# Fitting a minibinder to a barstar-domain protein

A tyrosine ends the target chain and sits at one edge of the binding site, which also includes arginines, acidic residues and aromatic patches. The target is a barstar (barnase inhibitor) domain-containing protein from Planctomycetia, and the binder has 84 residues.

Target: MGVAVFIVAEPSDRHFDLDVSGKALARSRLDSRKPGNGLRALDEFFSTSPDEAAAAYSDFLDEAPPPEGGFPPERWFAAADGLATVRALLAYLAANPTDTRNTQAVLDDLHDFERILTALDAAGVRWHLDIDY

Starting binder: MKIYKAMIFWRPKGSSDLKLKIVILPNPENEEEIAEEVKEVLEDDGVSVDDIKFVERGDDDGYHYKVESEDVDVAVLVEILEED

Every structure and outcome here reflects a computer model's view of the interface, not an experiment. Mutations always belong to the binder, and each variant is compared with the baseline, the best design so far.

## Variant 1

Problem: Ile3, on the first strand, rests against target Val3 and Arg27, while Lys19 grazes target Pro72. Do Ile3Val and Lys19Gly make the binder stick better?

Solution: No, predicted binding is far worse, so the baseline stays. Binder positions 1 and 3 both lose target Arg27. Reduced packing may matter, and glycine may loosen the second strand.

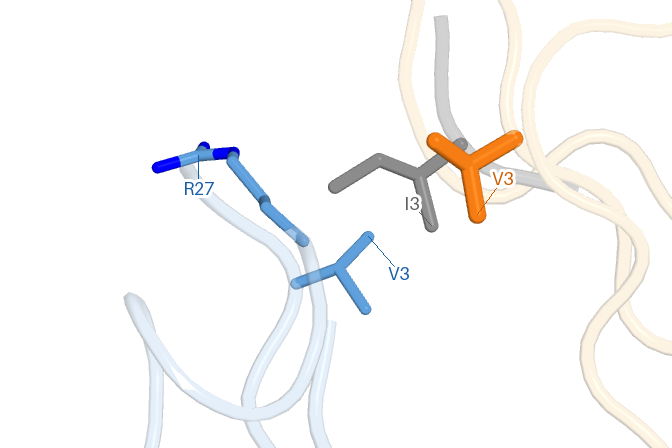
Ile3Val beside target Val3 and Arg27, with the old side chain gray, the new one orange and target residues blue. Here and below, any dashes link polar atoms that lie close in one sampled model; a bond that most other predictions lack is treated as absent in the text.

## Variant 2

Problem: Arg11 brushes target Pro65 and Pro67, Pro28 has no lasting contact, and Glu79 hydrogen-bonds to target Tyr133. Is binding diminished with Arg11Phe, Pro28Ala and Glu79Arg?

Solution: Yes, predicted binding is diminished, and the baseline holds. Phe11 meets target Pro67, while Arg79 trades the tyrosine for a salt bridge to target Asp59, perhaps a poor exchange.

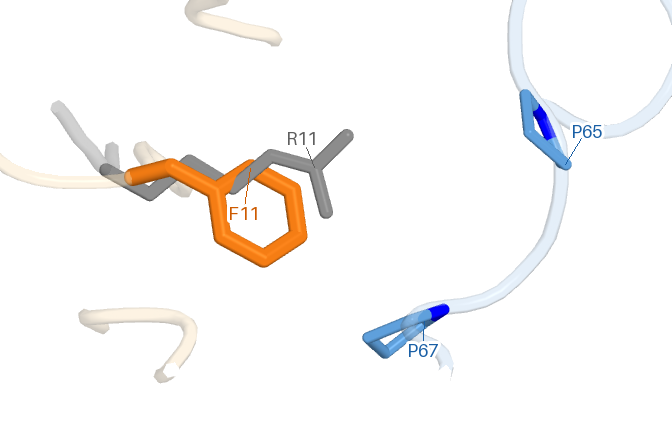
Arg11Phe with target Pro65 and Pro67.

## Variant 3

Problem: Arg11 skims those same prolines, and loop residue Leu18 lies against target Pro67 and Phe71. Do Arg11Val and Leu18Tyr make the association less stable?

Solution: No, modelled stability is about the same, leaving the baseline unchanged. Val11 loses contact and Tyr18 keeps only the proline, suggesting a tolerant region.

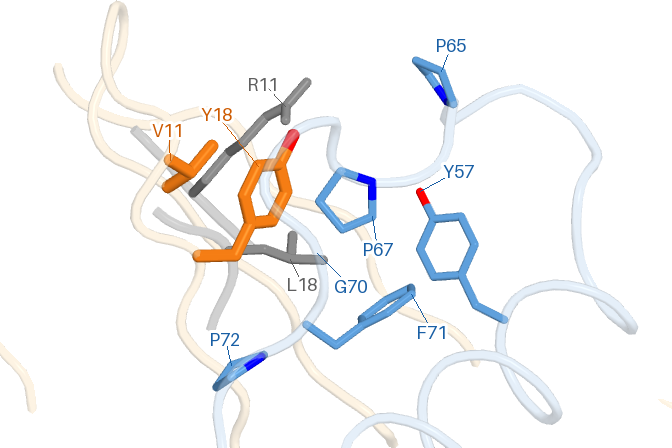
Leu18Tyr and Arg11Val near target Tyr57, Pro65, Pro67 and Phe71.

## Variant 4

Problem: Helix residue Asp44 touches target Lys34, and Leu77, on the last strand, meets target Ala56 and Phe60. Do Asp44Glu and Leu77Gly improve binding?

Solution: No, predicted binding stays roughly level, and the baseline remains. Glu44 loses its partner and Gly77 only brushes the phenylalanine. The contacts do not explain why this costs so little.

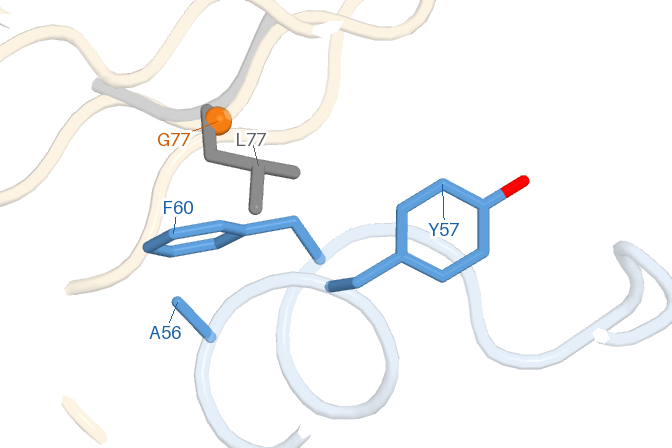
Leu77Gly facing target Ala56, Tyr57 and Phe60.

## Variant 5

Problem: Pro26, on the second strand, touches target Arg29 and makes a backbone hydrogen bond to it. Val38 has no stable contact, and Tyr63 grazes target Phe60. Is binding diminished with Pro26Val, Val38Ala and Tyr63Leu?

Solution: No, predicted binding is enhanced, and this becomes the baseline. Val26 keeps the bond and also reaches target Arg27, while binder Asp44 gains a salt bridge to target Lys34. Valine suits strands and may help, though no mutation is isolated.

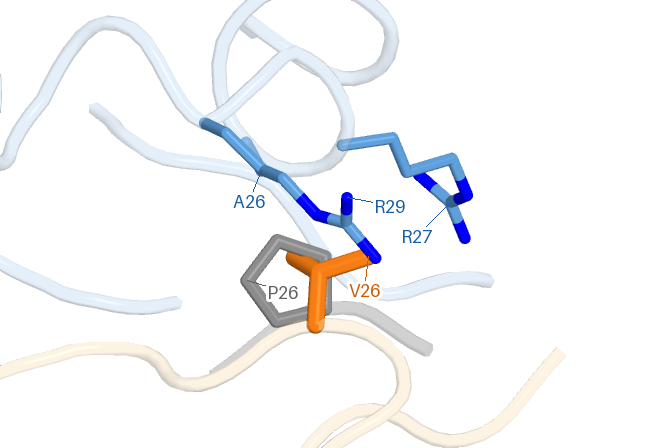
Pro26Val beside target Ala26, Arg27 and Arg29.

## Variant 6

Problem: Lys5 leans on target Ile131, Leu18 on target Pro67, Phe71 and Pro72, and Asp61 lightly on target Phe60. Do Lys5Tyr, Leu18Ile and Asp61Ala destabilize the association?

Solution: Yes, the modelled association is far less stable, so the baseline stands. Tyr5 keeps its partner, Ile18 loses target Pro72, Ala61 loses contact, and binder Asp44 loses its bridge. These modest shifts hardly explain the drop.

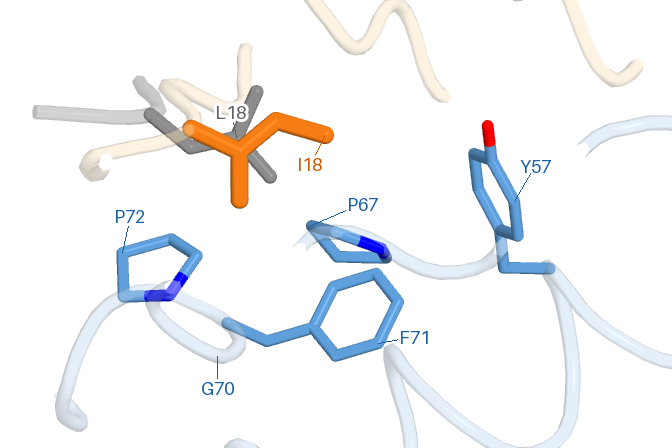
Leu18Ile near target Tyr57, Pro67, Phe71 and Pro72.

## Variant 7

Problem: On the last strand, Leu81 sits against target Val3 and Tyr133, and Glu82 forms a salt bridge with target Arg27. Do Leu81Glu and Glu82Asp tighten binding?

Solution: No, predicted binding is much worse, and neither is kept. Glu81 loses the tyrosine, and Asp82 loses the arginine. Charge probably suits the hydrophobic patch poorly, and aspartate may be too short.

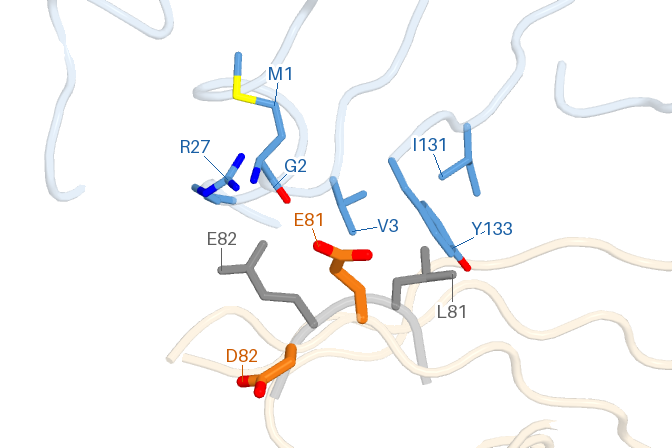
Leu81Glu and Glu82Asp near target Val3, Arg27, Ile131 and Tyr133.

## Variant 8

Problem: Lys5 touches target Ile131, Asp61 skims target Phe60, and Leu77 now meets target Ala56, Tyr57, Phe60 and Leu61. Is binding diminished with Lys5Trp, Asp61Tyr and Leu77Tyr?

Solution: Yes, computed binding is diminished, and the baseline holds. Trp5 adds target Phe46, Tyr61 loses contact, and Tyr77 retains only the alanine. Since glycine is tolerated at 77, lost packing alone seems insufficient. As in variant 6, an aromatic at 5 or removal of Asp61 may contribute.

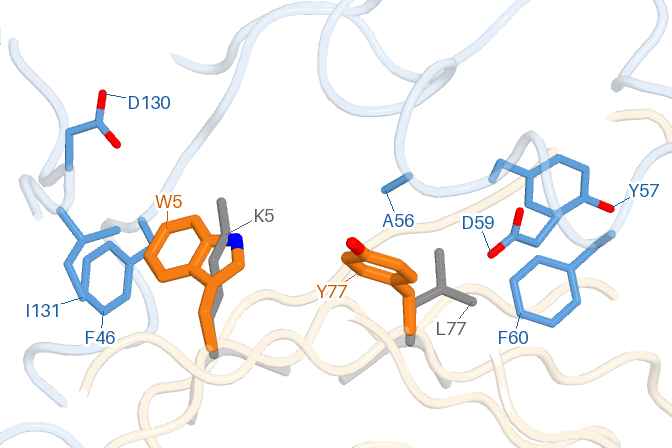
Leu77Tyr and Lys5Trp with target Phe46, Ala56, Phe60 and Ile131.

## Variant 9

Problem: Ala75 brushes target Tyr57 and Leu61, and Leu77 contacts both, plus target Ala56 and Phe60. Do Ala75Pro and Leu77Met make the association less stable?

Solution: Yes, predicted stability falls, and both are dropped. Pro75 loses contact, Met77 keeps only the aromatics, and binder Glu79 releases target Tyr133. Proline, lacking a backbone hydrogen-bond donor, may distort this strand.

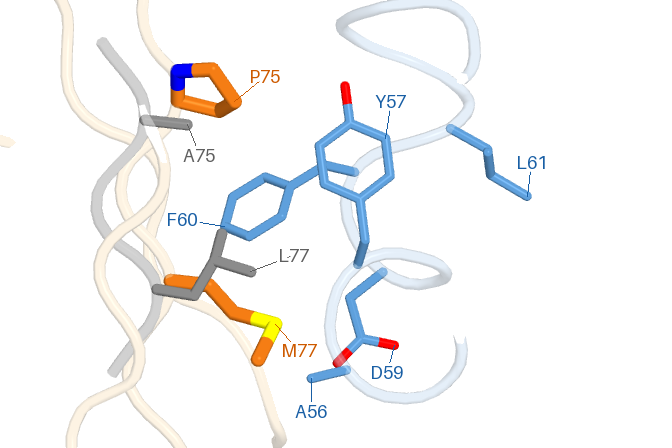
Leu77Met and Ala75Pro facing target Ala56, Tyr57, Phe60 and Leu61.

## Variant 10

Problem: Loop residue Asn27 grazes target Arg29, and Leu63 grazes target Phe60. Do Asn27Asp and Leu63Arg make the binder stick better?

Solution: No, predicted binding stays roughly where it is, as does the baseline. Asp27 forms no salt bridge and Arg63 loses contact. Both positions seem peripheral.

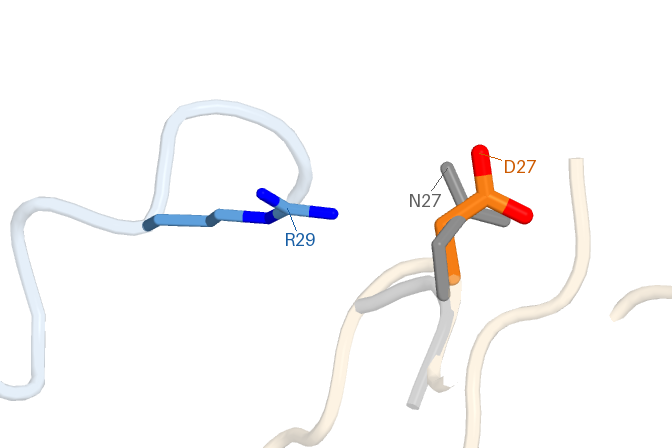
Asn27Asp beside target Arg29.

## Variant 11

Problem: Lys19 skims target Pro72, Leu20 skims target Thr48, Ala53 and Pro72, and Asn27 skims target Arg29. Is binding diminished with Lys19Trp, Leu20Phe and Asn27Asp?

Solution: Yes, predicted binding is greatly diminished, so the baseline stays. Phe20 presses on all three neighbors, while Trp19 and Asp27 lose contact. Asn27Asp is tolerated in variant 10, which points toward crowding at 20 or, as in variant 1, the loss of Lys19.

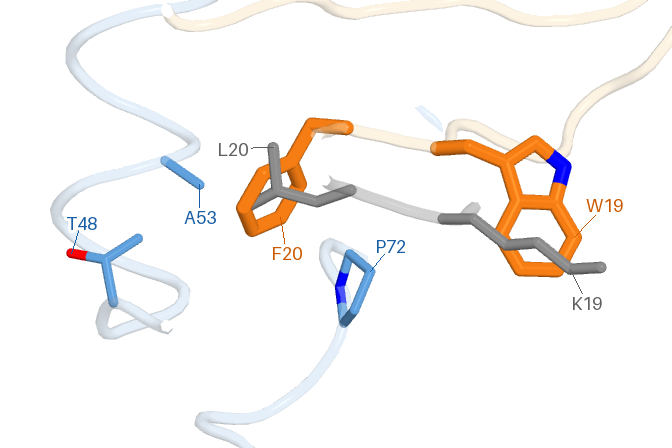
Leu20Phe and Lys19Trp near target Thr48, Ala53 and Pro72.

## Variant 12

Problem: Strand residue Phe9 meets target Ala53, Tyr57 and Phe71, Ile22 meets target Phe46, Ser47 and Thr48, and Leu63 brushes target Phe60. Do Phe9Val, Ile22Val and Leu63Lys destabilize the association?

Solution: Yes, it is predicted to be less stable, and none is kept. Val9 retains only target Phe71, Val22 only target Phe46, and Lys63 nothing. The smaller side chains probably underfill this largely hydrophobic surface.

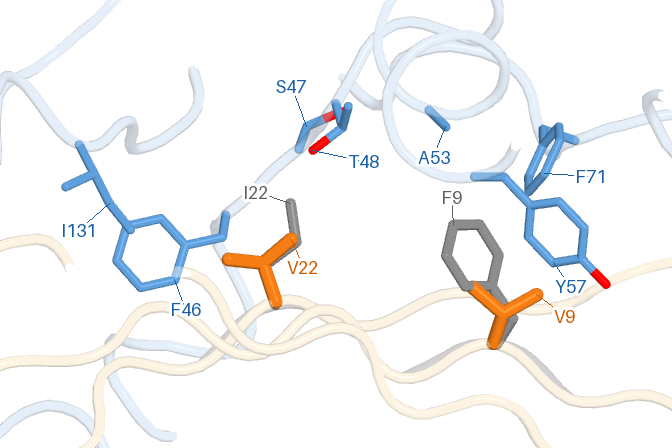
Ile22Val and Phe9Val with target Phe46, Thr48, Ala53, Tyr57 and Phe71.

## Variant 13

Problem: Helix residue Asp45 has no lasting contact, and Ala75 lightly touches target Tyr57 and Leu61. Do Asp45Lys and Ala75His help the binder stick?

Solution: Yes, predicted binding improves, giving a new baseline. Lys45 and binder Lys21 both form salt bridges with target Glu44, and His75 settles against target Leu61. Complementary charge, added packing or both may be responsible.

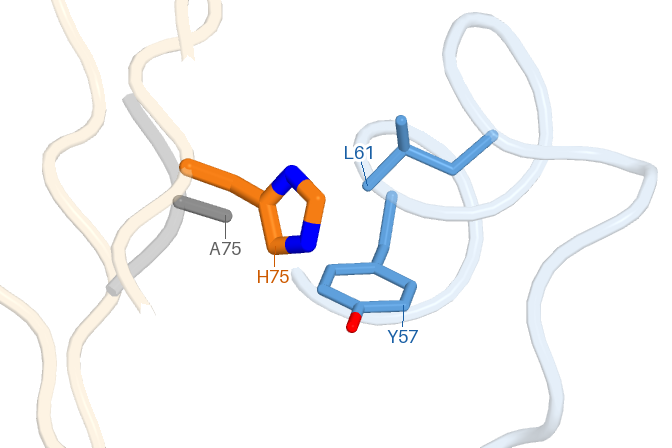
Ala75His beside target Tyr57 and Leu61.

## Variant 14

Problem: Leu18 lies against target Tyr57, Pro67 and Phe71, and Leu63 grazes target Phe60. Is binding diminished with Leu18Asp and Leu63Met?

Solution: No, predicted binding is essentially undiminished, and the baseline remains. Asp18 keeps only the proline, and Met63 still grazes its neighbor. As in variant 3, the aromatic contacts of position 18 seem dispensable.

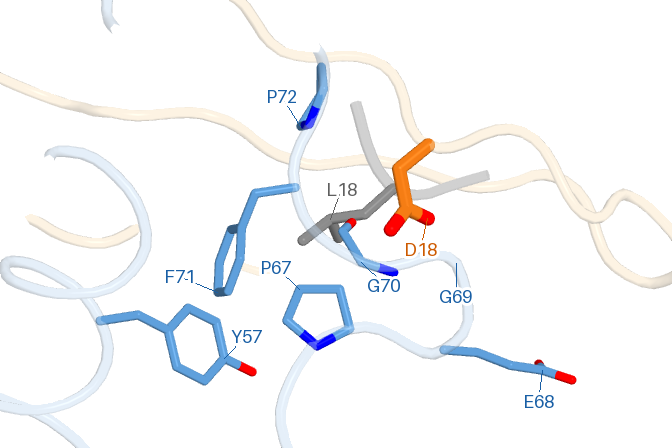
Leu18Asp near target Tyr57, Pro67 and Phe71.

## Variant 15

Problem: Leu20 brushes target Thr48, Ala53 and Pro72, Asp44 pairs with target Lys34, and Gly62 has no stable contact. Do Leu20Met, Asp44Trp and Gly62Trp make the association less stable?

Solution: Yes, modelled stability declines, and the baseline stands. Met20, Trp44 and Trp62 meet target Thr48, Lys34 and Phe60 respectively, but the salt bridges from binder positions 21 and 44 disappear. Variant 4 tolerates losing contact at 44, so added bulk or the lost Lys21 bridge seems likelier to matter.

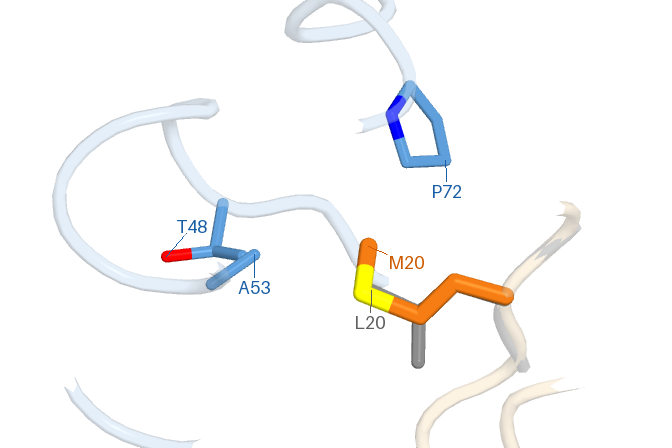
Leu20Met with target Thr48, Ala53 and Pro72.

## Variant 16

Problem: Gly58, on the third strand, has no lasting contact, while Glu82 touches target Val3 and pairs with target Arg27. Do Gly58Lys and Glu82Gln improve binding?

Solution: Yes, predicted binding improves, and this becomes the baseline. Lys58 lies along target Phe60 and forms a salt bridge with target Asp62. Gln82 hydrogen-bonds to the arginine, suggesting that reach matters more than charge there, though the lysine could account for the gain.

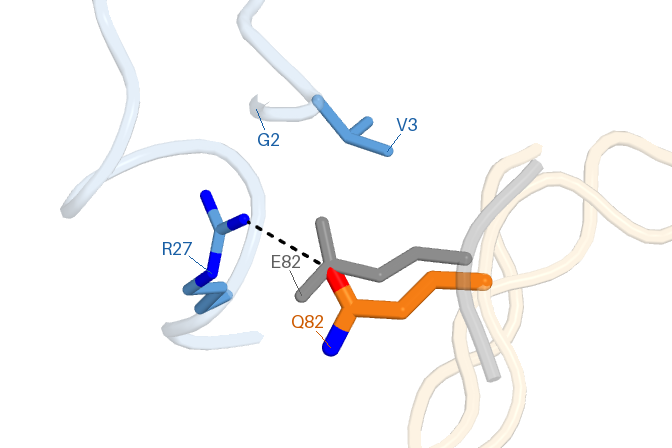
Glu82Gln near target Gly2, Val3 and Arg27.

## Variant 17

Problem: Leu20 skims target Thr48, Ala53 and Pro72, and Leu63 skims target Phe60. Is binding diminished with Leu20Val and Leu63Phe?

Solution: Yes, predicted binding is diminished, so the baseline stays. Val20 rests on the proline, and Phe63 still makes only light contact. The contacts offer no clear cause, but every variant replacing Leu20 fares worse, hinting that its shape matters.

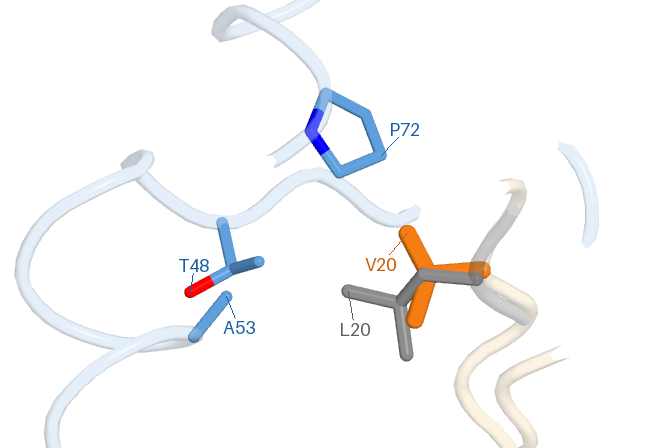
Leu20Val with target Thr48, Ala53 and Pro72.

## The best design

Variant 16 is the best overall, with a confidently modelled interface and far better predicted binding than the start. It carries Pro26Val, Val38Ala, Asp45Lys, Gly58Lys, Tyr63Leu, Ala75His and Glu82Gln.

Final binder: MKIYKAMIFWRPKGSSDLKLKIVILVNPENEEEIAEEAKEVLEDKGVSVDDIKFVERKDDDGLHYKVESEDVDVHVLVEILQED

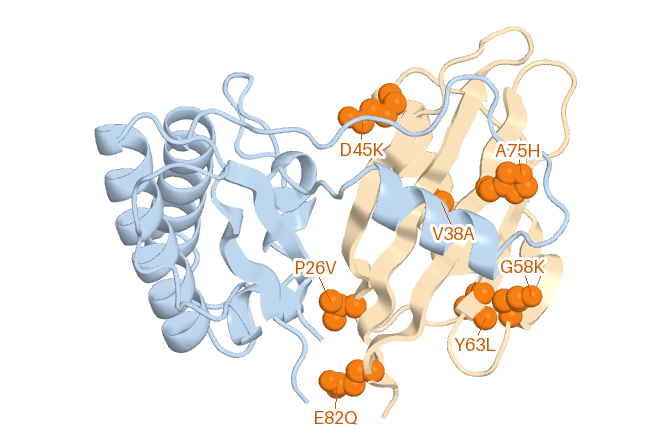
The final complex, with the target pale blue, the binder pale orange and side chains that differ from the start as orange spheres.

## What this target wants

Because the mutations come in groups, preferences at single positions are inferences. The predictions favor full-sized hydrophobic side chains on the binder's strands: Phe9 against target Tyr57 and Phe71, Ile22 and Ile24 against target Phe46, and Ile3 and Leu81 against target Val3. Binder Val26 and His75 add packing at target Arg27 and Leu61 respectively.

Around this packing, they favor binder lysines at 21, 45 and 58 facing target Asp43, Glu44 and Asp62. They also favor long polar side chains, with binder Glu79 reaching target Tyr133 and Gln82 reaching target Arg27. Binder positions 11, 18, 27 and 63 each tolerate some substitutions.

The predictions argue against shrinking binder residues 3, 9, 22 or 82, replacing Lys19, Leu20 or Asp61, and placing an aromatic at 5, proline at 75 or charge at 81.